A phenylalanine on a β-strand marks this site, with a polar loop just before it and a helix nearby. It belongs to the target, a bacterial DUF2171 domain-containing protein, and the binder is a nanobody. All structures and binding outcomes here come from computation rather than measurement.

Target sequence: MINANQIKPNTPVVCSDNGQFAVVDHMEGTDTIKLNKDEKGTHHYIPLSWVKTVDDKVHIDRPGDQAMREWTTSPSSTAKRSS

Starting nanobody: EVQLVESGGGLVQPGGSLRLSCAASGRTDSLKEMAWYRQAPGKGRELVAGINVHGFPEYADSVKGRFTISRDNAKNTLYLQMNSLRPEDTAVYYCAAATRFSSSYGYFGEANMDYWGQGTLVTVSS

Predicted starting complex, target first:
């Protein structure tokens, strides 16, 4: 089980097929990872539940294409994520 | 089934700039990594810079701060902006692309590259 305190700032985030797609900015609460700005200056958010393992990188359970289709531009802790 | 065509090479004086382009065509939606390699006469081919499909670049130490890799996803074109050029940057520059990420966590491994362009010559000389 991955705890929020394992997710450190400036850690690379890699997809299930080994491609880096983000860098950790910080944890937003206990369940959401805020990612550093992309080239367009946009922060994205992914749920902590996507994380499979943490070593010198944060490894998520899905391909980067899927992550970048499913990630959000606001924290995932809002009630709008009920479905 | 991907074709890569480089352009923008030429002769430039030390301290000058060039911008290389690599136009990709064919089944480009499958590409995960693209990179620039270079080969000077009598030397092995070396990575200059790579960028993955998610926009994360890596640079050889010898070019860091001077070269910038970028890509235009709408045009399927890879760019290398080369500033502050030195005689040791003289080489044939190759565009390469791969359909899988390198096994070394985003490293742009030469053996991982599936497609190669024909190269464009950059000469940095007085």
């Amino acid at each position: 089980m991955i705890n929020a305190n394992q997710i450190k700032p400036n850690t690379p985030v890699v997809c299930s097929d080994n491609g880096q797609f983000a860098v950790v900015d910080h944890m937003e609460g206990t369940d959401t990872i805020k990612l550093n700005k992309d080239e367009k200056g946009t922060h994205h958010y992914i749920p902590l539940s996507w994380v499979k393992t943490v070593d010198d990188k944060v490894h998520i359970d899905r391909p980067g294409d899927q992550a970048m289709r499913e990630w959000t531009t606001s924290p995932s802790s809002t009630a709008k994520r009920s479905s | 089934e991907v074709q890569l065509v480089e352009s923008g090479g030429g002769l430039v004086q030390p301290g000058g700039s060039l911008r290389l382009s690599c136009a990709a065509s064919g089944r480009t939606d499958s590409l995960k990594e693209m990179a620039w390699y270079r080969q000077a006469p009598g030397k092995g081919r070396e990575l200059v810079a790579g960028i993955n499909v998610h926009g994360f670049p890596e640079y050889a130490d010898s070019v860091k701060g001077r070269f910038t890799i970028s890509r235009d996803n709408a045009k399927n074109t890879l760019y290398l902006q080369m500033n502050s050029l030195r005689p040791e940057d003289t080489a044939v520059y190759y565009c390469a692309a791969a359909t899988r990420f390198s096994s070394s966590y985003g490293y742009f491994g030469e053996a991982n590259m599936d497609y190669w362009g024909q190269g464009t010559l950059v000469t940095v000389s007085s």

Numbering runs sequentially along each chain and follows no antibody scheme. In the binder's CDR2, H54 rests against that phenylalanine, target F21, and the helix residues G64 and M68. Binder F56 lies along target Q20 to V23, and binder N52 hydrogen-bonds to the Q20 backbone. In CDR3, F101 covers the target loop D17, N18 and G19, while Y105 leans on target K57. This design is the current lead, and each mutant is built on and compared with the lead of the moment.

## Mutant 1: G55→D

The CDR2 swap G55→D is predicted to weaken binding. The glycine grazes target E39, and with aspartate the binder cannot be placed reliably. Charge repulsion or the loss of glycine's backbone freedom may be responsible.

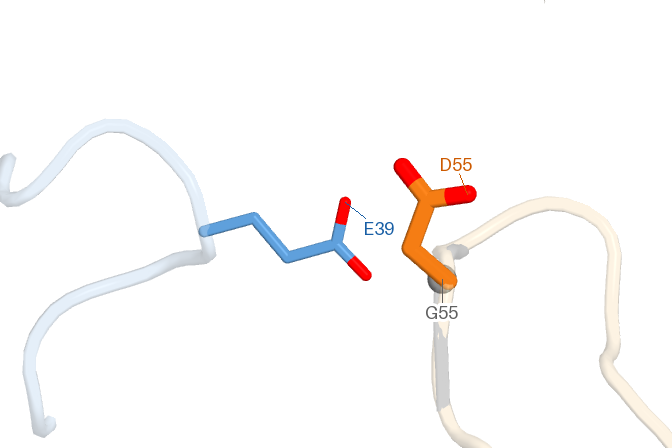
G55→D near target E39, laid onto the lead's pose, with the old residue gray, the new one orange and target residues blue. In every panel, a dashed line is a polar contact in that particular model; only those that persist from model to model count as bonds in the text.

## Mutant 2: Y105→L

With Y105→L in CDR3, predicted binding is essentially unchanged, and the lead stays. Leucine loses the contact with target K57, but the pose shifts and binder Y107 takes it over, which may compensate.

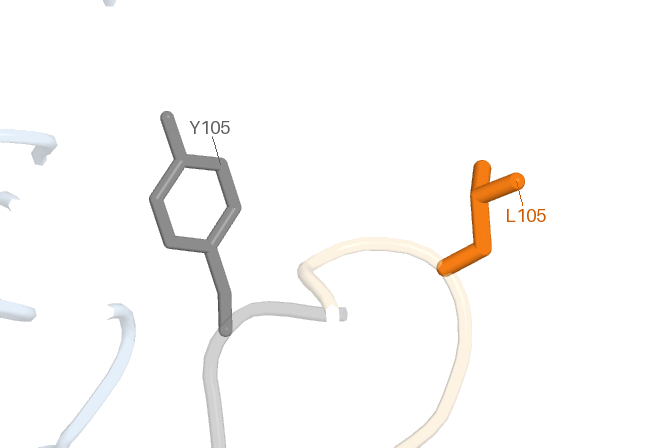
Y105→L, with the old binder laid onto the new pose.

## Mutant 3: N52→I and F101→Y

Pairing N52→I with F101→Y reduces predicted binding, and no dependable complex emerges. Isoleucine cannot make asparagine's hydrogen bond to target Q20, and tyrosine adds a hydroxyl to the ring covering the target loop. Either could be at fault.

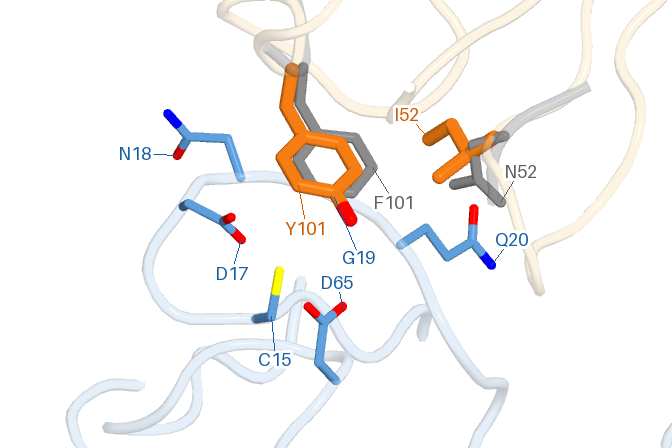
N52→I and F101→Y on the lead's pose, near target D17 to Q20.

## Mutant 4: N52→A

Predicted binding is reduced by N52→A alone. Alanine lacks the amide that bonds to the target Q20 backbone, and the pose becomes uncertain. So small a residue is unlikely to clash, which suggests that the hydrogen bond itself matters.

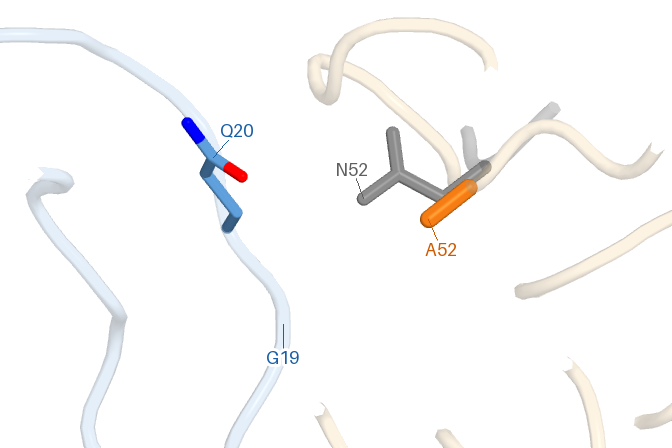
N52→A on the lead's pose, beside target G19 and Q20.

## Mutant 5: F56→M

F56→M, in CDR2, is expected to weaken binding. The ring lies along target Q20 to V23, whereas the methionine mutant finds no clear placement. A flexible chain probably covers this strand less well than a flat ring.

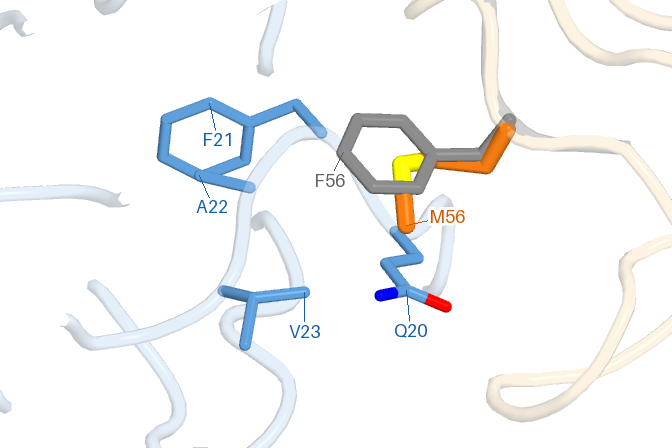
F56→M on the lead's pose, along target Q20 to V23.

## Mutant 6: H54→F and Y105→N

When H54→F is combined with Y105→N, predicted binding is improved, and both swaps enter the current lead. F54 meets target F21, G64 and M68 as histidine does, and its less polar ring plausibly suits this hydrophobic patch better. N105 only brushes target K57, while binder S104 gains a backbone hydrogen bond to that lysine. Neither swap can be credited alone.

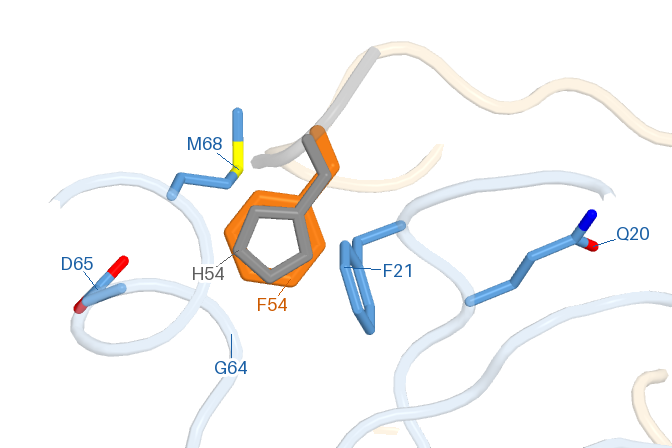
H54→F among target F21, G64 and M68.

## Mutant 7: F101→L

F101→L sharply reduces predicted binding. Phenylalanine spans target D17 to G19, and with leucine the model settles on no clear arrangement. A loop glycine leaves backbone exposed, a surface that likely fits a flat ring better than a branched chain.

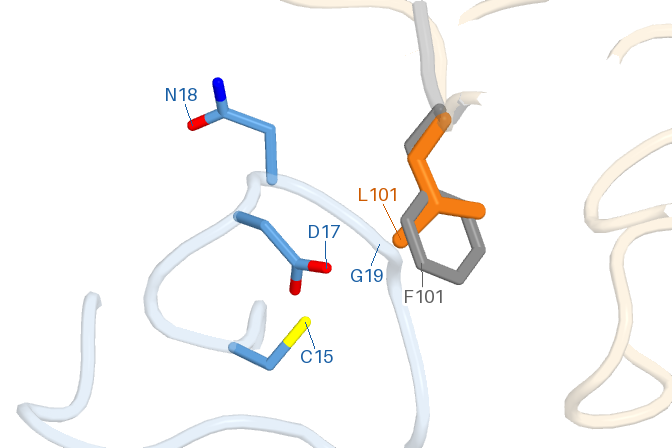
F101→L on the lead's pose, over target D17 to G19.

## Mutant 8: G55→L and F101→W

Together, G55→L and F101→W are predicted to weaken binding. L55 gains only a glancing contact with target E39, and W101 keeps target D17 and G19 but loses N18. The larger ring may fit poorly, or CDR2 may need its glycine.

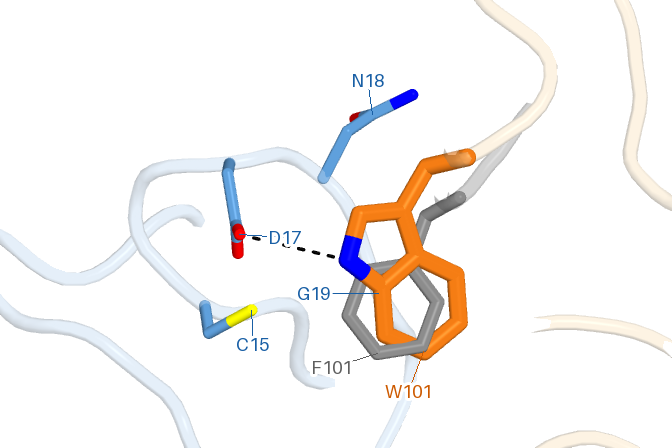
F101→W beside target C15, D17, N18 and G19.

## Mutant 9: S102→G

The CDR3 swap S102→G is predicted to strengthen binding and is carried forward. Serine scarcely reaches target N18, whereas glycine makes a backbone hydrogen bond to it. Binder Y107 also settles against N18 and bonds to its backbone, although binder S104 loses its bond to target K57. Removing the side chain may let the two loops approach more closely.

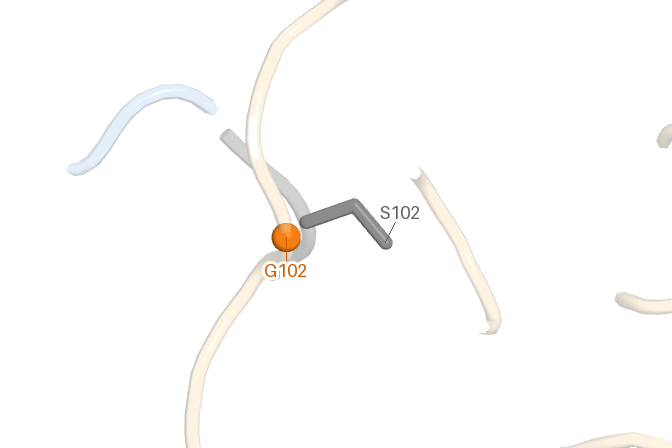
Close-up of S102→G in the binder.

## Mutant 10: F54→N and S104→D

Predicted binding is greatly reduced by F54→N with S104→D, and the binder's position becomes unclear. In the lead, F54 contacts target G19 to F21, G64 and M68, while S104 has no lasting partner. Loss of the ring is the likelier cause, though the swaps are not separated.

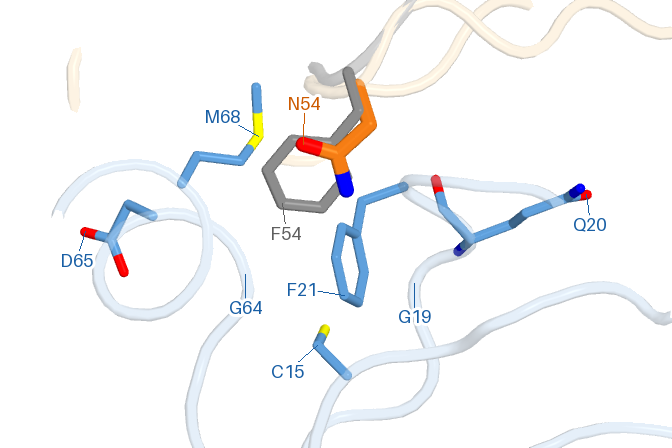
F54→N on the lead's pose, facing target F21, G64 and M68.

## Mutant 11: F101→H

F101→H is predicted to weaken binding severely. No reliable fit replaces the phenylalanine's contact with target D17 to G19. Histidine is flat but smaller and more polar, so flatness alone seems insufficient.

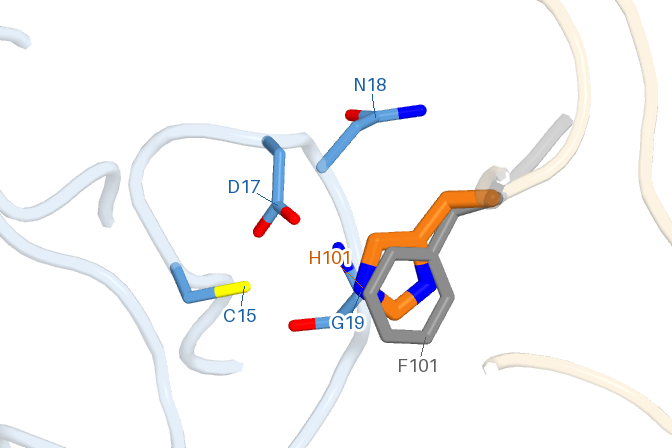
F101→H on the lead's pose, against target D17 to G19.

## Mutant 12: N52→W and S103→G

With N52→W and S103→G, predicted binding falls steeply, and the complex is poorly defined. Tryptophan removes the amide that bonds to target Q20 and may crowd the site. S103 only skims target N18, but its replacement could contribute too.

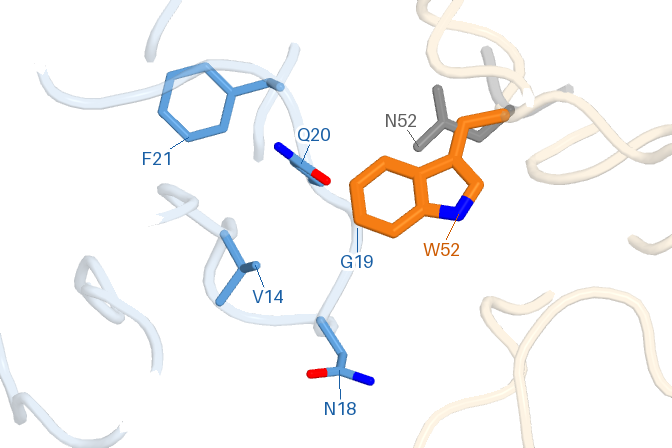
N52→W on the lead's pose, near target V14 and N18 to F21.

## Mutant 13: F54→L

A large reduction in predicted binding follows F54→L. The ring sits against target G19 to F21, G64 and M68, and leucine yields no trustworthy placement. Hydrophobicity alone appears inadequate, perhaps because bridging strand and helix takes a broad aromatic face.

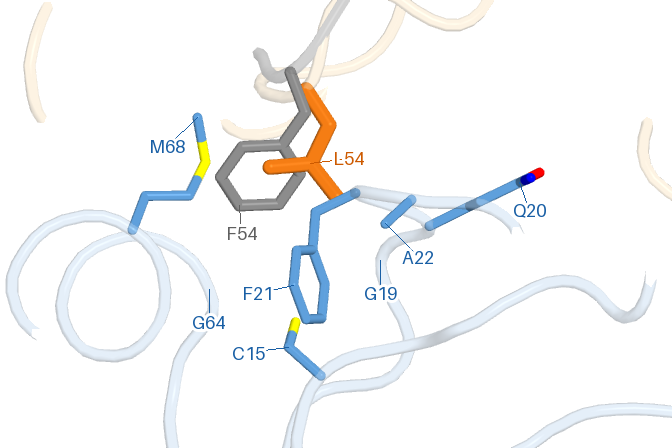
F54→L on the lead's pose, among target F21, G64 and M68.

## Mutant 14: F56→L

F56→L greatly reduces predicted binding. Without the ring along target Q20 to V23, the pose is unresolved. Leucine and methionine are both hydrophobic, so their results point to a need for phenylalanine's size and shape.

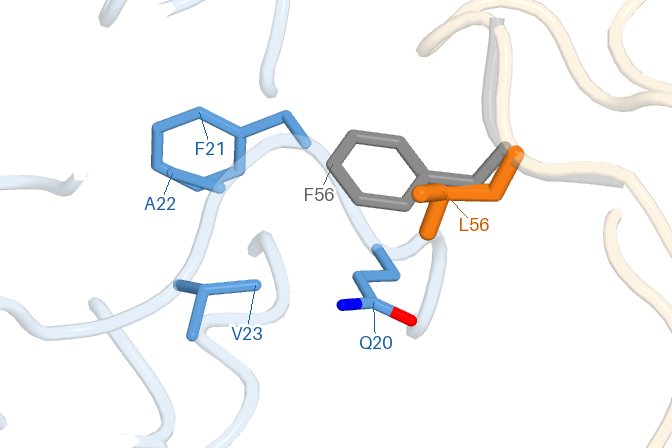
F56→L on the lead's pose, beside target Q20 to V23.

## Mutant 15: G102→L

Binding is predicted to be much weaker with G102→L. Glycine bonds through its backbone to target N18, and the leucine mutant cannot be positioned with confidence. A bulky side chain probably obstructs the loop shape behind that bond.

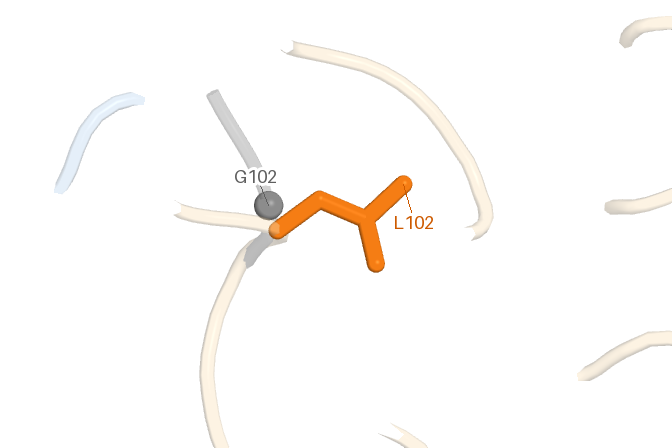
G102→L, laid onto the lead's pose.

## Mutant 16: V53→K

V53→K, in CDR2, improves predicted binding and joins the current lead. Valine has no consistent target contact, but the longer, positively charged lysine forms a salt bridge with D65 on the target helix. Binder K32, in CDR1, also gains a salt bridge with target D17, so part of the benefit may be indirect.

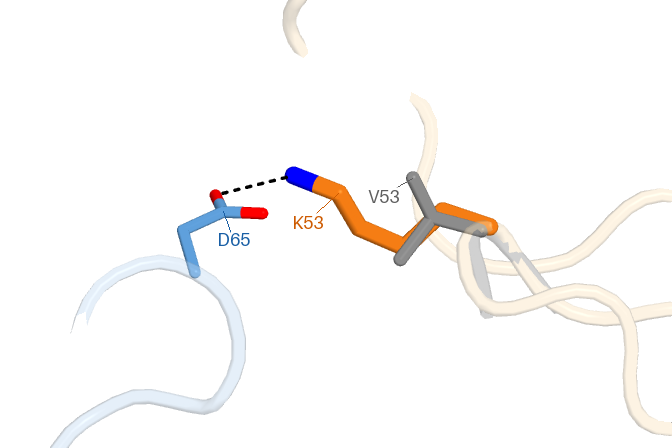
V53→K beside target D65.

## Mutant 17: N52→H and F56→L

Combining N52→H with F56→L strongly reduces predicted binding and leaves the pose in doubt. The swaps remove the amide bonded to target Q20 and the ring over Q20 to A22. F56→L is very costly alone, so histidine's share is unknown.

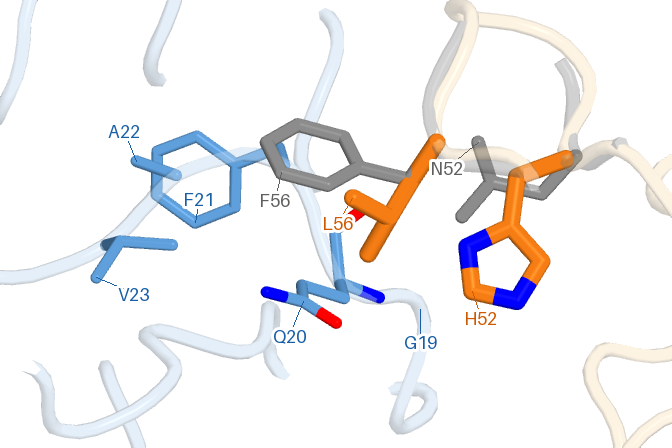
N52→H and F56→L on the lead's pose, along target G19 to V23.

## Mutant 18: F54→D and Y107→P

F54→D with Y107→P is predicted to weaken binding drastically, and no convincing complex forms in the model. Aspartate would bring a charge to the hydrophobic patch at target F21 and M68. Proline cannot supply tyrosine's hydrogen bond to the target N18 backbone and may distort CDR3. Both could contribute.

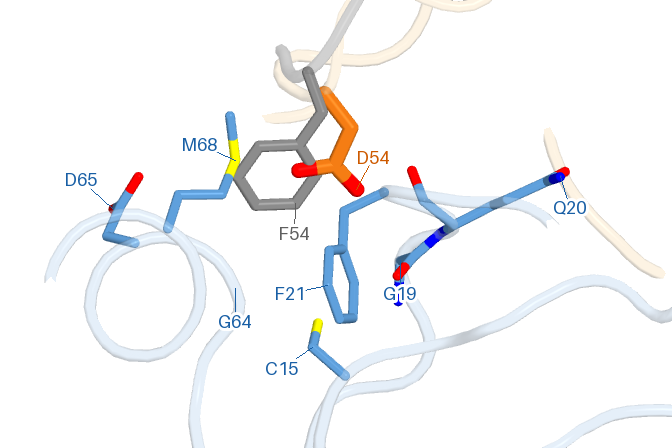
F54→D on the lead's pose, near target F21, G64 and M68.

## Mutant 19: G102→T

Predicted binding is reduced with G102→T. Glycine's backbone hydrogen bond to target N18 gives way to a faint contact, and binder Y107 loses its bond to N18 as well. Even a modest side chain seems to disturb this loop.

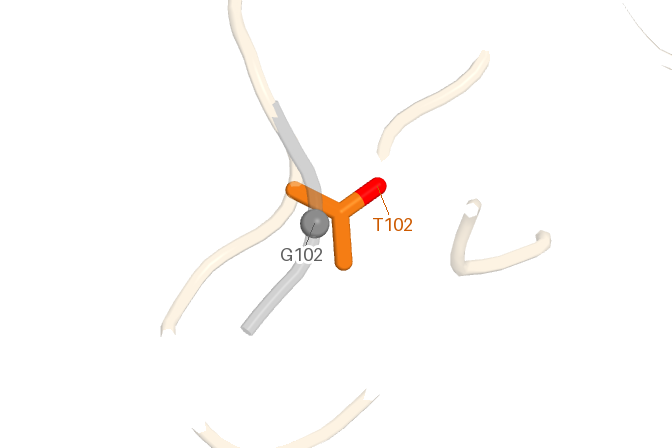
Close-up of G102→T in the binder.

## What the predictions favor

The best design overall is mutant 16, which carries V53→K, H54→F, S102→G and Y105→N. Its predicted binding is greatly improved over the start, and its interface is modelled with confidence.

Final nanobody: EVQLVESGGGLVQPGGSLRLSCAASGRTDSLKEMAWYRQAPGKGRELVAGINKFGFPEYADSVKGRFTISRDNAKNTLYLQMNSLRPEDTAVYYCAAATRFGSSNGYFGEANMDYWGQGTLVTVSS

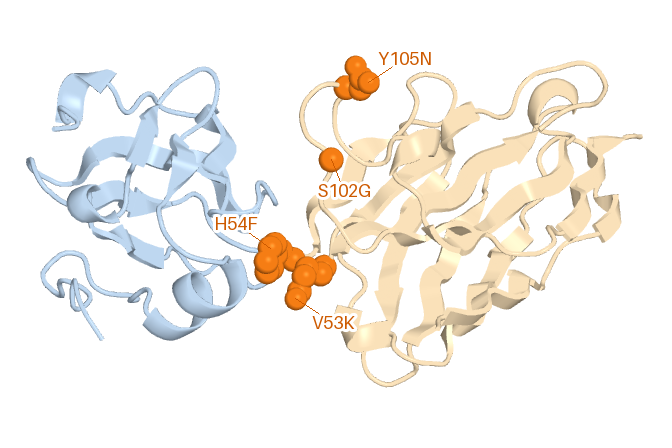
The whole final complex, with the target pale blue, the binder pale orange and side chains that differ from the start as orange spheres.

The predictions favor a binder that presents three phenylalanines. F54 fits the patch formed by target F21, G64 and M68, F56 lies along target Q20 to A22, and F101 covers the target loop from D17 to G19.

Around these rings, they favor well-placed polar contacts. Binder N52 and Y107 hydrogen-bond to the target backbone at Q20 and N18 respectively, and glycine at binder position 102 adds a backbone bond to N18. Binder lysines at 32 and 53 pair with target D17 and D65. Position 105 appears comparatively tolerant.

The swaps to avoid, on these predictions, are leucine in place of any of the three rings, methionine at 56, histidine at 101, loss of the asparagine at 52, a side chain at 102, and aspartate at 55, near target E39. Polar residues at 54 and larger rings at 101 also look unfavorable, although that evidence comes from paired swaps.